The target is an antibiotic biosynthesis monooxygenase from Alphaproteobacteria, and the binder is a nanobody of 116 residues. Every structure and binding effect described here is computed, not measured.

Target sequence: MITELTRLPVGKENGTAFEKSWIEAEKILVLQPGYVSHKIGRVVEDDQGYILEIVWASMEAHVTDFVGSPDFTAFIEHIAQYLNGDADVVHYATFSSSNNS

Starting design: QVQLQESGGGLVQAGGSLRLSCAASGNITSDYWLGWYRQAPGKEREFVAGIYGVYTNSADSVKGRFTISRDNAKNTVYLQMNSLKPEDTAVYYCAAFDFSKFKLYWGQGTQVTVSS

Predicted complex (target, then binder):
């Protein structure tokens, strides 16, 4: 499993509209063959950005299968119009994790 | 802005080979996803092959016959098409996805015609 970590610079004025549009993008995302799980959150340190984390079955599931699919265009259309700067995308394999309660 | 220009299309007999090229210009980096799509008359555009870094994928209908590759020094992606069939006849489009801008760019297409 590989985790995609994506920073989306949406900006304060676009936040409400973006969050509504994200719900539609989410419907596309959760149906993808290599999708495992995700979460999206607002950056606490400033009101300019969101952090999207998607767990994919593999790198190929994200960067070849989803990106090349007909669903990908519809997915990015729900996001791209709200960005006011460059996004950043990285992928990592978890080497350690724990839970606290 | 990214601009994509396809070349190498043409008429070829069934069983033949053809190599398509797509030159990218503008602010493209080696980390862009690049791909090929095709659209036959009266049909929807369909995915053919894609490449991101070392990761490649192709549609089942072309697996074993078509190979995607890229030359980062030339900002060019290639589609090597072997064992061509009449059903491969289509306009072939190059595409690039910019992960930083969340923007998909399209070329204007090149015609490939496979005669029996």
């Amino acid at each position: 499993m590989i985790t995609e970590l994506t920073r989306l610079p949406v900006g304060k004025e676009n936040g409400t509209a973006f969050e509504k549009s994200w719900i539609e993008a989410e419907k596309i995302l959760v149906l993808q063959p290599g999708y495992v799980s995700h979460k999206i959150g607002r950056v606490v340190e400033d009101d300019q950005g969101y952090i999207l984390e998607i767990v994919w079955a593999s790198m190929e599931a994200h960067v070849t299968d989803f990106v090349g699919s007909p669903d990908f265009t519809a997915f990015i259309e729900h996001i791209a119009q709200y960005l006011n700067g460059d996004a950043d995308v990285v992928h990592y394999a978890t080497f350690s994790s724990s839970n606290n309660s | 802005q990214v601009q994509l220009q396809e070349s190498g299309g043409g008429l070829v007999q069934a069983g033949g080979s053809l190599r398509l090229s797509c030159a990218a210009s503008g602010n493209i980096t080696s980390d862009y996803w690049l791909g090929w799509y095709r659209q036959a008359p009266g049909k929807e555009r369909e995915f053919v092959a894609g490449i991101y870094g070392v990761y490649t994928n192709s549609a089942d209908s072309v697996k074993g016959r078509f190979t995607i590759s890229r030359d980062n020094a030339k900002n060019t992606v290639y589609l090597q098409m072997n064992s061509l069939k009449p059903e491969d006849t289509a306009v072939y489009y190059c595409a690039a996805f910019d992960f930083s801008k969340f923007k998909l760019y399209w070329g204007q297409g090149t015609q490939v015609t496979v005669s029996s």

Residues are numbered sequentially along each chain, not by an antibody scheme. The binder's Trp33, in CDR1, lies against target Val67 and Gly68 and hydrogen-bonds to the backbone of Val63. Framework residues Tyr37 and Phe47 also meet target Gly68. In CDR2, Tyr52 touches target Val63, Tyr55 covers target Met59, Glu60 and Val63, and Asn57 hydrogen-bonds to target Asp65.

In CDR3, Phe97 rests on target Phe72 and Ile76, Phe99 on target Val67 and Val89, and Phe102 in a hydrophobic patch around target Ile76, Leu83 and Ala87. Ser100 shares a backbone hydrogen bond with target Ala87, and Lys101 forms a salt bridge with target Asp86. This design is the first baseline, meaning the best so far.

## Trial 1

Problem: If F97L+S100P+F102L were the only difference from the baseline, would predicted binding remain the same?

Solution: No, it would decrease sharply. In CDR3, Leu97 loses target Ile76, and Leu102 gives up much of the patch, including target Leu8 and Leu83. Pro100 bonds to the backbone of target Val89 instead of Ala87, suggesting that the loop has slipped. The edits are dropped.

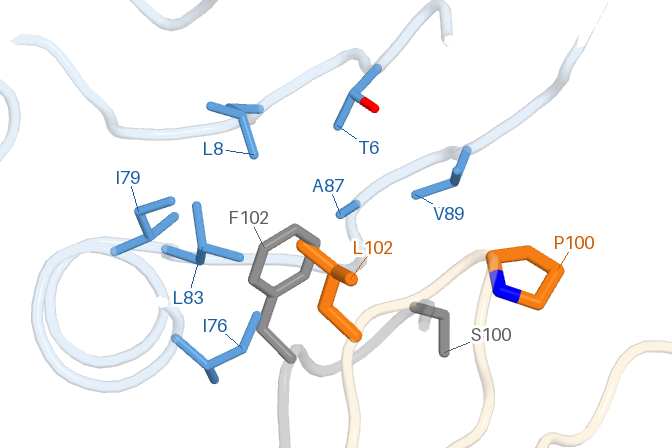
F102L and S100P near target Ile76, Ala87 and Val89, with old side chains gray, new ones orange and target residues blue. Dashes in these pictures mark polar contacts in a single prediction; the description keeps to bonds found in a majority of the models.

## Trial 2

Problem: Is predicted binding to the target enhanced by the N57K+F102I variant?

Solution: Yes, enhanced. In CDR2, Lys57 replaces a neutral hydrogen bond to target Asp65 with a salt bridge. Ile102 reaches less far than phenylalanine but keeps target Ile76, Ala80, Leu83 and Ala87. The charge pairing plausibly helps, though neither edit is tested alone. Both enter the baseline.

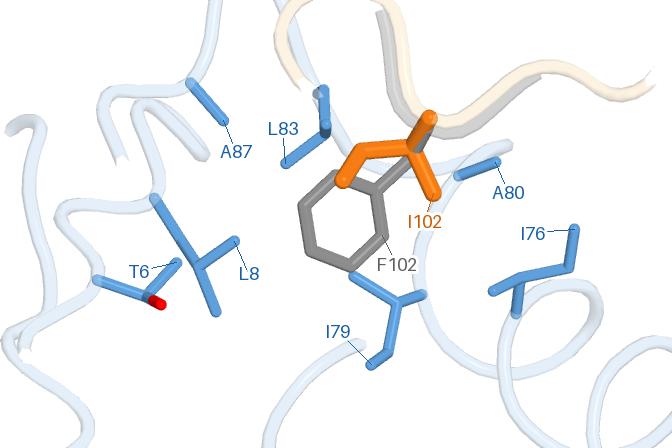
F102I beside target Ile76, Ala80, Leu83 and Ala87.

## Trial 3

Problem: Can you tell me whether Y52A+T56G+F99L damages the modelled interface?

Solution: Yes, binding likely suffers badly. Leu99 loses target Val67 and only grazes Ala87 and Val89. Ala52 still meets target Val63, while position 56 stays peripheral. Removing two aromatic rings probably leaves the hydrophobic surface poorly covered. The baseline stands.

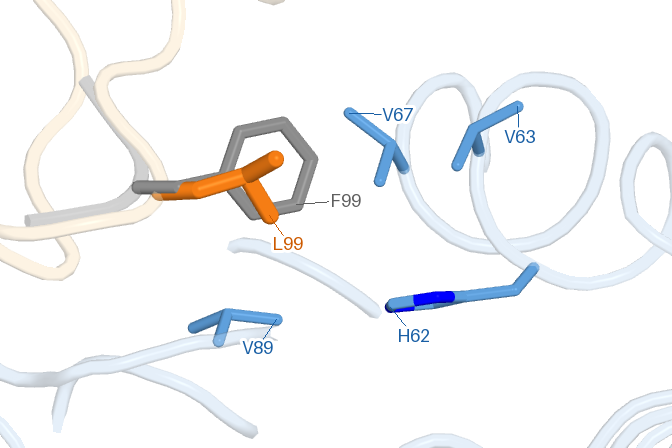
F99L with target His62, Val63, Val67 and Val89.

## Trial 4

Problem: With K57R+F97W+F99P as the only change, would computed binding stay level?

Solution: No, it would fall steeply. The model cannot place this variant reliably, so its contacts are unknown. Arginine preserves the charge at 57, but tryptophan may crowd the space by target Phe72, and proline removes a ring while constraining CDR3. None is kept.

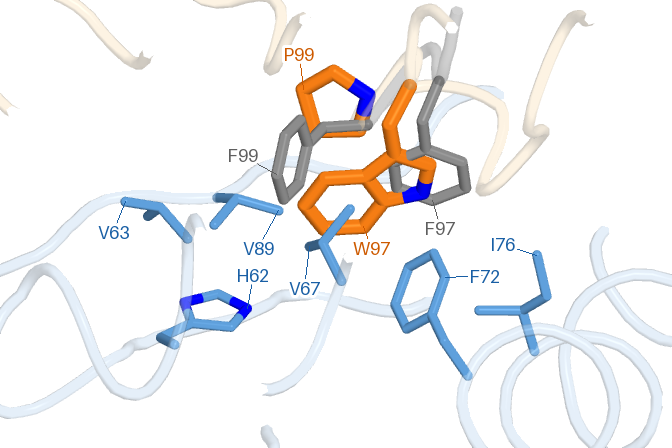
F97W and F99P near target Val67, Phe72, Ile76 and Val89.

## Trial 5

Problem: Does the Y52P+T56H+F99W variant enhance predicted binding?

Solution: No, it is greatly diminished, and no trustworthy pose emerges. Proline could distort CDR2 where Tyr52 met target Val63, and tryptophan may not fit where Phe99 spanned target Val67 and Val89, but these are guesses. The baseline is unchanged.

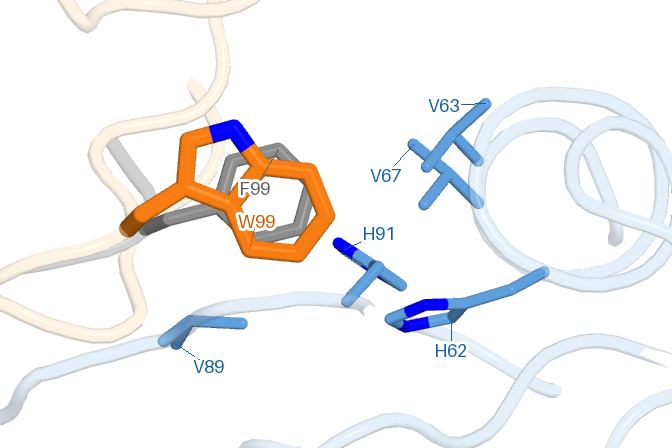
F99W near target Val63, Val67 and Val89.

## Trial 6

Problem: Is W33F+K57D+I102L expected to damage the interface?

Solution: Yes, binding likely suffers severely. Asp57 forfeits the salt bridge to target Asp65 and sits near target Glu60, where like charges should repel. Phe33 cannot make tryptophan's hydrogen bond, and Leu102 shifts from target Ile76 and Ala87 toward Ile79. Charge reversal is a plausible cause, though not isolated. The variant is discarded.

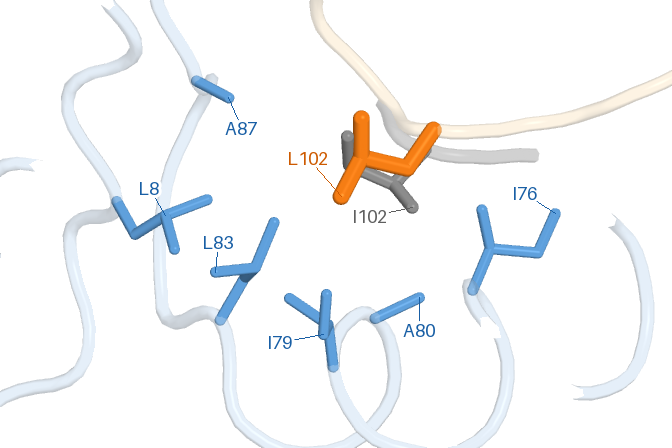
I102L among target Ile76, Ile79, Ala80 and Leu83.

## Trial 7

Problem: If only Y52L+Y55F separated a design from the baseline, would predicted binding be the same?

Solution: No, it would be much weaker. Phe55 keeps the tyrosine's partners, but Leu52 merely brushes target Val63. Binder Trp33 and Phe47 leave target Gly68, and Tyr37 loses its hydrogen bond there, suggesting that the CDR2 tyrosines help seat the whole binder. Both edits are dropped.

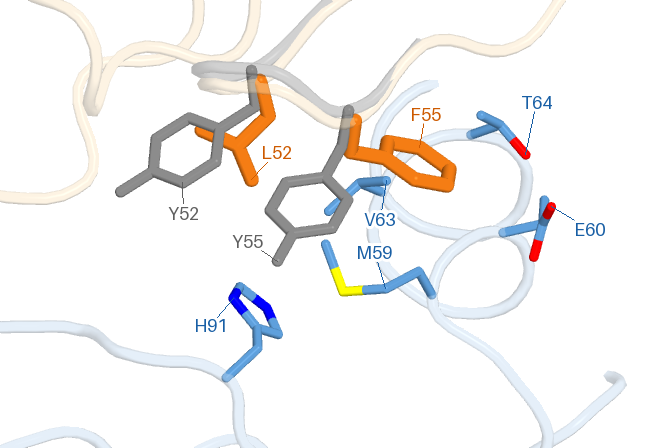
Y52L and Y55F near target Met59, Glu60 and Val63, with the old binder laid onto the new pose.

## Trial 8

Problem: Is computed binding enhanced by K57E+F97L+S100G?

Solution: No, it is strongly diminished. Glu57 puts a negative charge beside target Asp65, turning attraction into probable repulsion. Leu97 again falls short of target Ile76. Gly100 keeps the backbone bond to target Ala87 but loses touch with Asp86. Any of these could contribute, and the baseline stays.

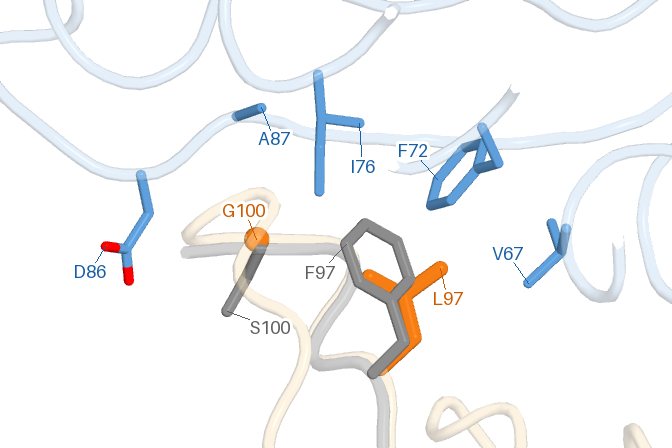
F97L and S100G with target Phe72, Ile76, Asp86 and Ala87.

## Trial 9

Problem: Could you say whether Y55G+K101R harms the modelled interface?

Solution: Yes, binding likely suffers greatly. Gly55 has no side chain to cover target Met59, Glu60 and Val63, and makes no lasting contact. Arg101 retains the salt bridge to target Asp86, so the missing ring is the likelier cause. Neither edit is carried forward.

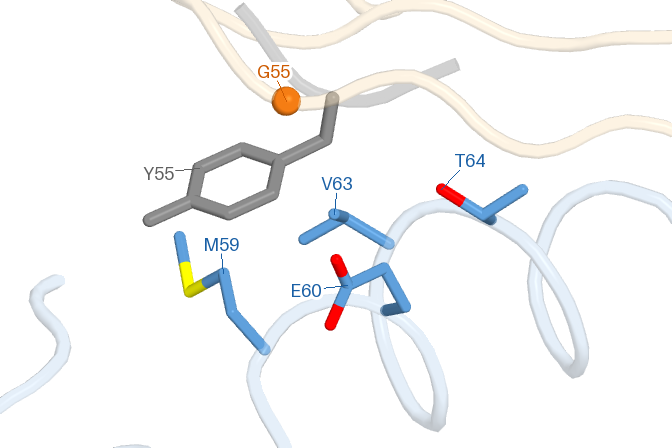
Y55G beside target Met59, Glu60 and Val63.

## Trial 10

Problem: Would predicted binding remain the same with F97R+F99S+S100R as the only difference?

Solution: No, it would drop a long way. Without a dependable pose, only general chemistry can guide us: charged and polar side chains probably suit target Val67, Phe72, Ile76 and Val89 poorly compared with the two phenylalanines. The baseline remains.

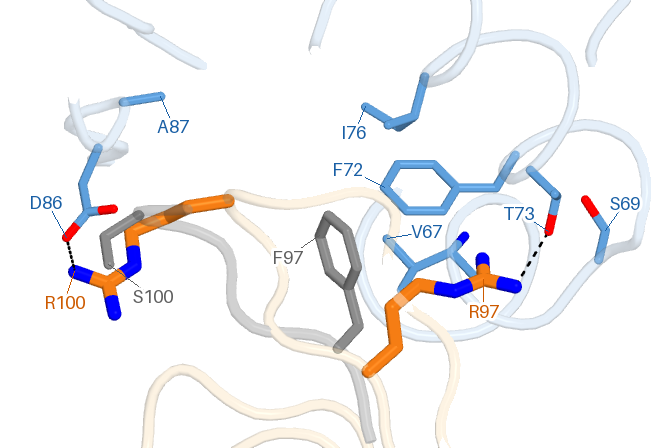
F97R and S100R near target Phe72, Ile76, Asp86 and Ala87.

## Trial 11

Problem: Is binding predicted to be enhanced in the Y52F+F99A+I102L variant?

Solution: No, it is heavily diminished. Phe52 keeps target Val63 and adds Met59, but Ala99 is too short to reach target Val67, and binder Phe97 loses that residue too. Leu102 moves off target Ile76 and Ala87. A gap at 99 may unsettle CDR3. The edits are set aside.

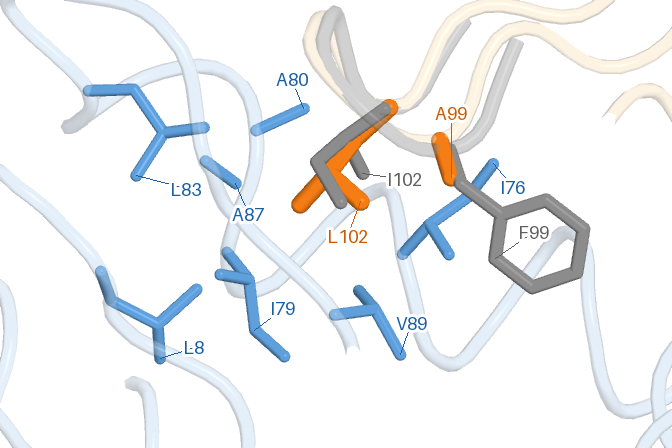
F99A and I102L near target Ile79, Leu83, Ala87 and Val89.

## Trial 12

Problem: Can you tell me whether Y55F+T56G damages the computed interface?

Solution: Yes, binding likely suffers. Phe55 covers the same target residues as tyrosine, and Gly56, like threonine, hardly meets target Thr64. Binder Phe97 loses target Val67 while Tyr52 gains target Met59. These contacts do not clearly explain the decline, though the missing hydroxyl or a looser backbone might. The baseline holds.

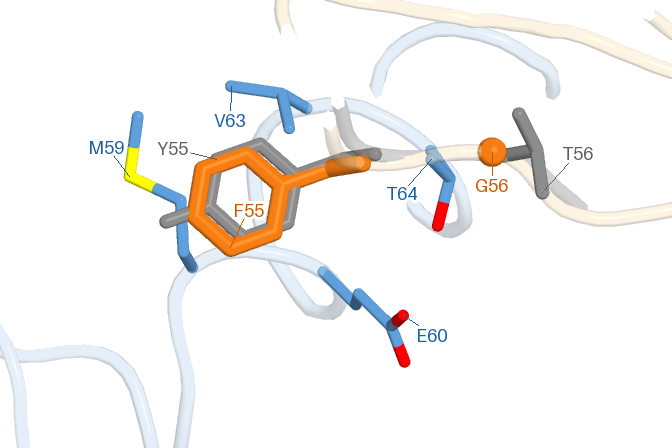
Y55F and T56G with target Met59, Glu60, Val63 and Thr64.

## Trial 13

Problem: If Y52A+Y55N were the sole change, would predicted binding stay the same?

Solution: No, it would decrease greatly, and the binder's placement becomes uncertain. Both CDR2 rings give way to small side chains, presumably uncovering target Met59 and Val63. Both tyrosines stay.

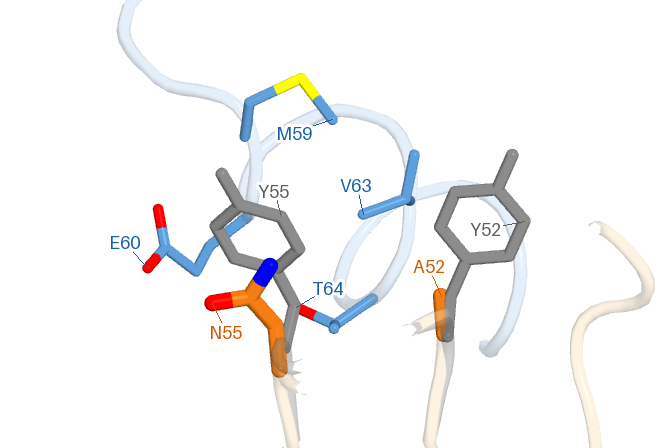
Y52A and Y55N near target Met59 and Val63, with the variant laid onto the earlier design's pose.

## Trial 14

Problem: Is predicted binding to the target enhanced by W33F+T56I+I102L?

Solution: Yes, enhanced. Phe33 gives up the hydrogen bond to target Val63 but lies against Thr64, Val67 and Gly68, and binder Tyr37 nestles closer to that glycine. Ile56 only skims target Thr64, and Leu102 holds target Ile76, Leu83 and Ala87. Closer packing may help, but no single edit can be credited. Trial 6 shares W33F and I102L, so its loss probably reflects Asp57, the absence of Ile56, or both. All three edits enter the baseline.

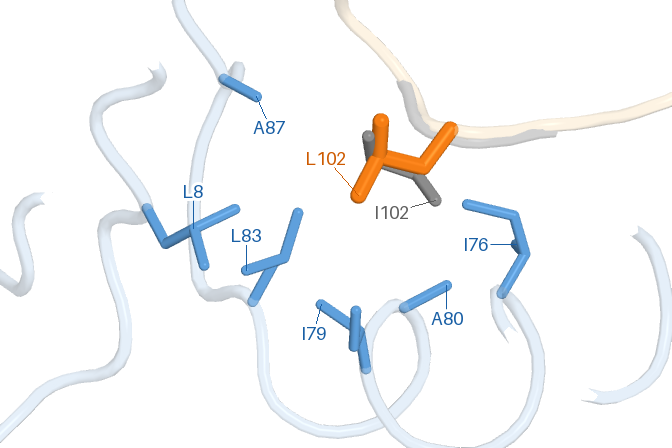
I102L beside target Ile76, Leu83 and Ala87.

## Trial 15

Problem: Does F33W+Y55S+F97W damage the modelled interface?

Solution: Yes, binding likely suffers badly, and no reliable pose is found. Earlier baselines accommodate Trp33, so suspicion falls more on Ser55, which removes the ring over target Met59, and Trp97, which adds bulk near target Phe72. The baseline is retained.

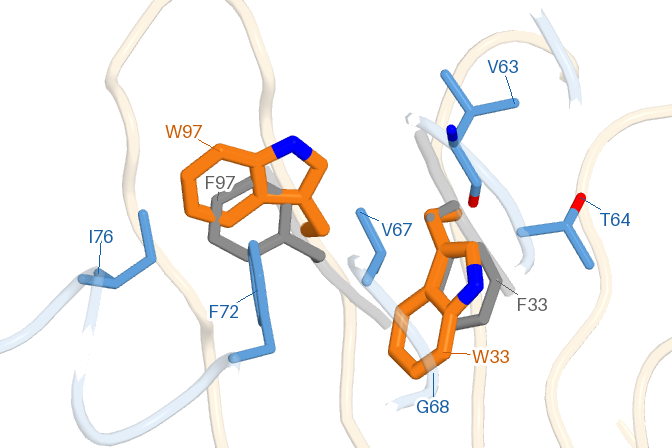
F33W and F97W near target Val67, Gly68, Phe72 and Ile76.

## Trial 16

Problem: Were Y52L+K57S the only difference from the baseline, would computed binding be unchanged?

Solution: No, it would be far weaker. Ser57 trades the salt bridge with target Asp65 for a hydrogen bond to Glu60, and Leu52 scarcely reaches target Val63. As in trial 7, which also carries Y52L, the binder loses contacts with target Gly68, hinting that leucine lets it shift. Neither edit is kept.

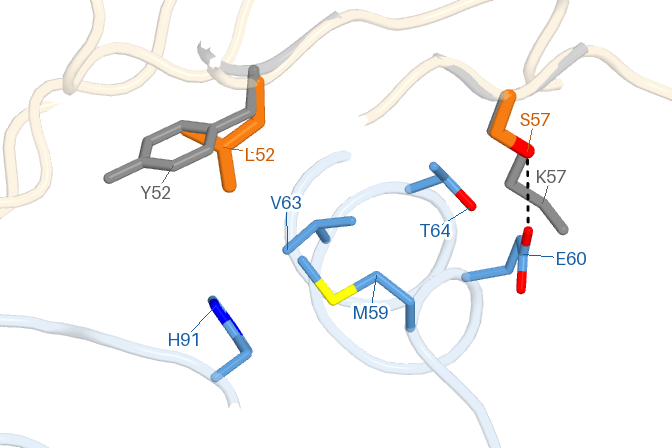
Y52L and K57S near target Glu60, Val63 and Thr64, with the old binder laid onto the new pose.

## Trial 17

Problem: Is predicted binding enhanced by the Y55L+F97K variant?

Solution: No, it is sharply diminished. Leu55 retains only target Glu60. Lys97 hydrogen-bonds to the backbone of target Val67 but loses Ile76. Further along CDR3, Ser100 and Lys101 lose their bonds to target Ala87 and Asp86, which probably outweighs the new bond. The baseline stands.

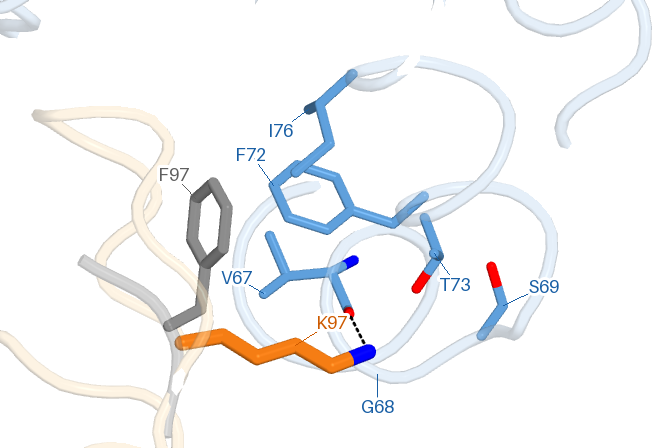
F97K with target Val67, Phe72 and Ile76.

## What the predictions favor

The best design comes from trial 14 and differs from the start by W33F+T56I+N57K+F102L. Its interface is modelled with confidence, and its predicted binding is far better than the starting design's.

Final design: QVQLQESGGGLVQAGGSLRLSCAASGNITSDYFLGWYRQAPGKEREFVAGIYGVYIKSADSVKGRFTISRDNAKNTVYLQMNSLKPEDTAVYYCAAFDFSKLKLYWGQGTQVTVSS

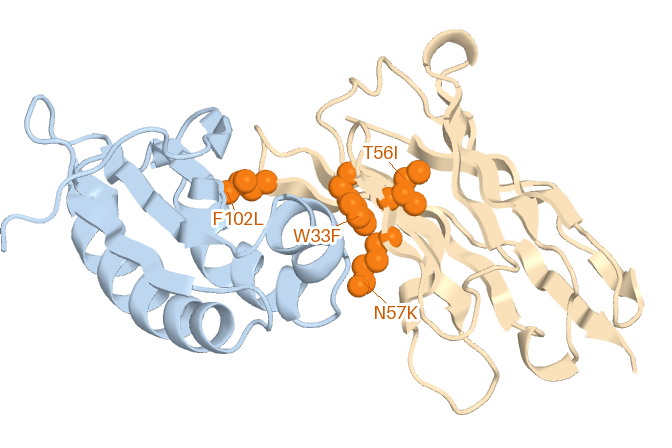
The final complex, with the target pale blue, the binder pale orange and side chains that differ from the start as orange spheres.

Since every trial combines edits, preferences at single positions are inferences. The predictions favor aromatic cover for the target's exposed hydrophobic surface: Tyr52 and Tyr55 over target Met59 and Val63, and Phe97 and Phe99 over target Val67, Phe72, Ile76 and Val89. Phe33, Tyr37 and Phe47 gather at target Gly68. Position 102 wants a hydrophobic side chain by target Ile76, Leu83 and Ala87, and leucine or isoleucine can serve. Ile56 is peripheral, and its contribution is unclear.

Polar anchors complete the interface, with Lys57 paired to target Asp65, Lys101 to target Asp86, and the backbone of Ser100 to target Ala87. The predictions argue against acidic residues at 57, small side chains or leucine at 52, 55 and 99, leucine or positive charge at 97, tryptophan at 97 or 99, and prolines in the contact loops.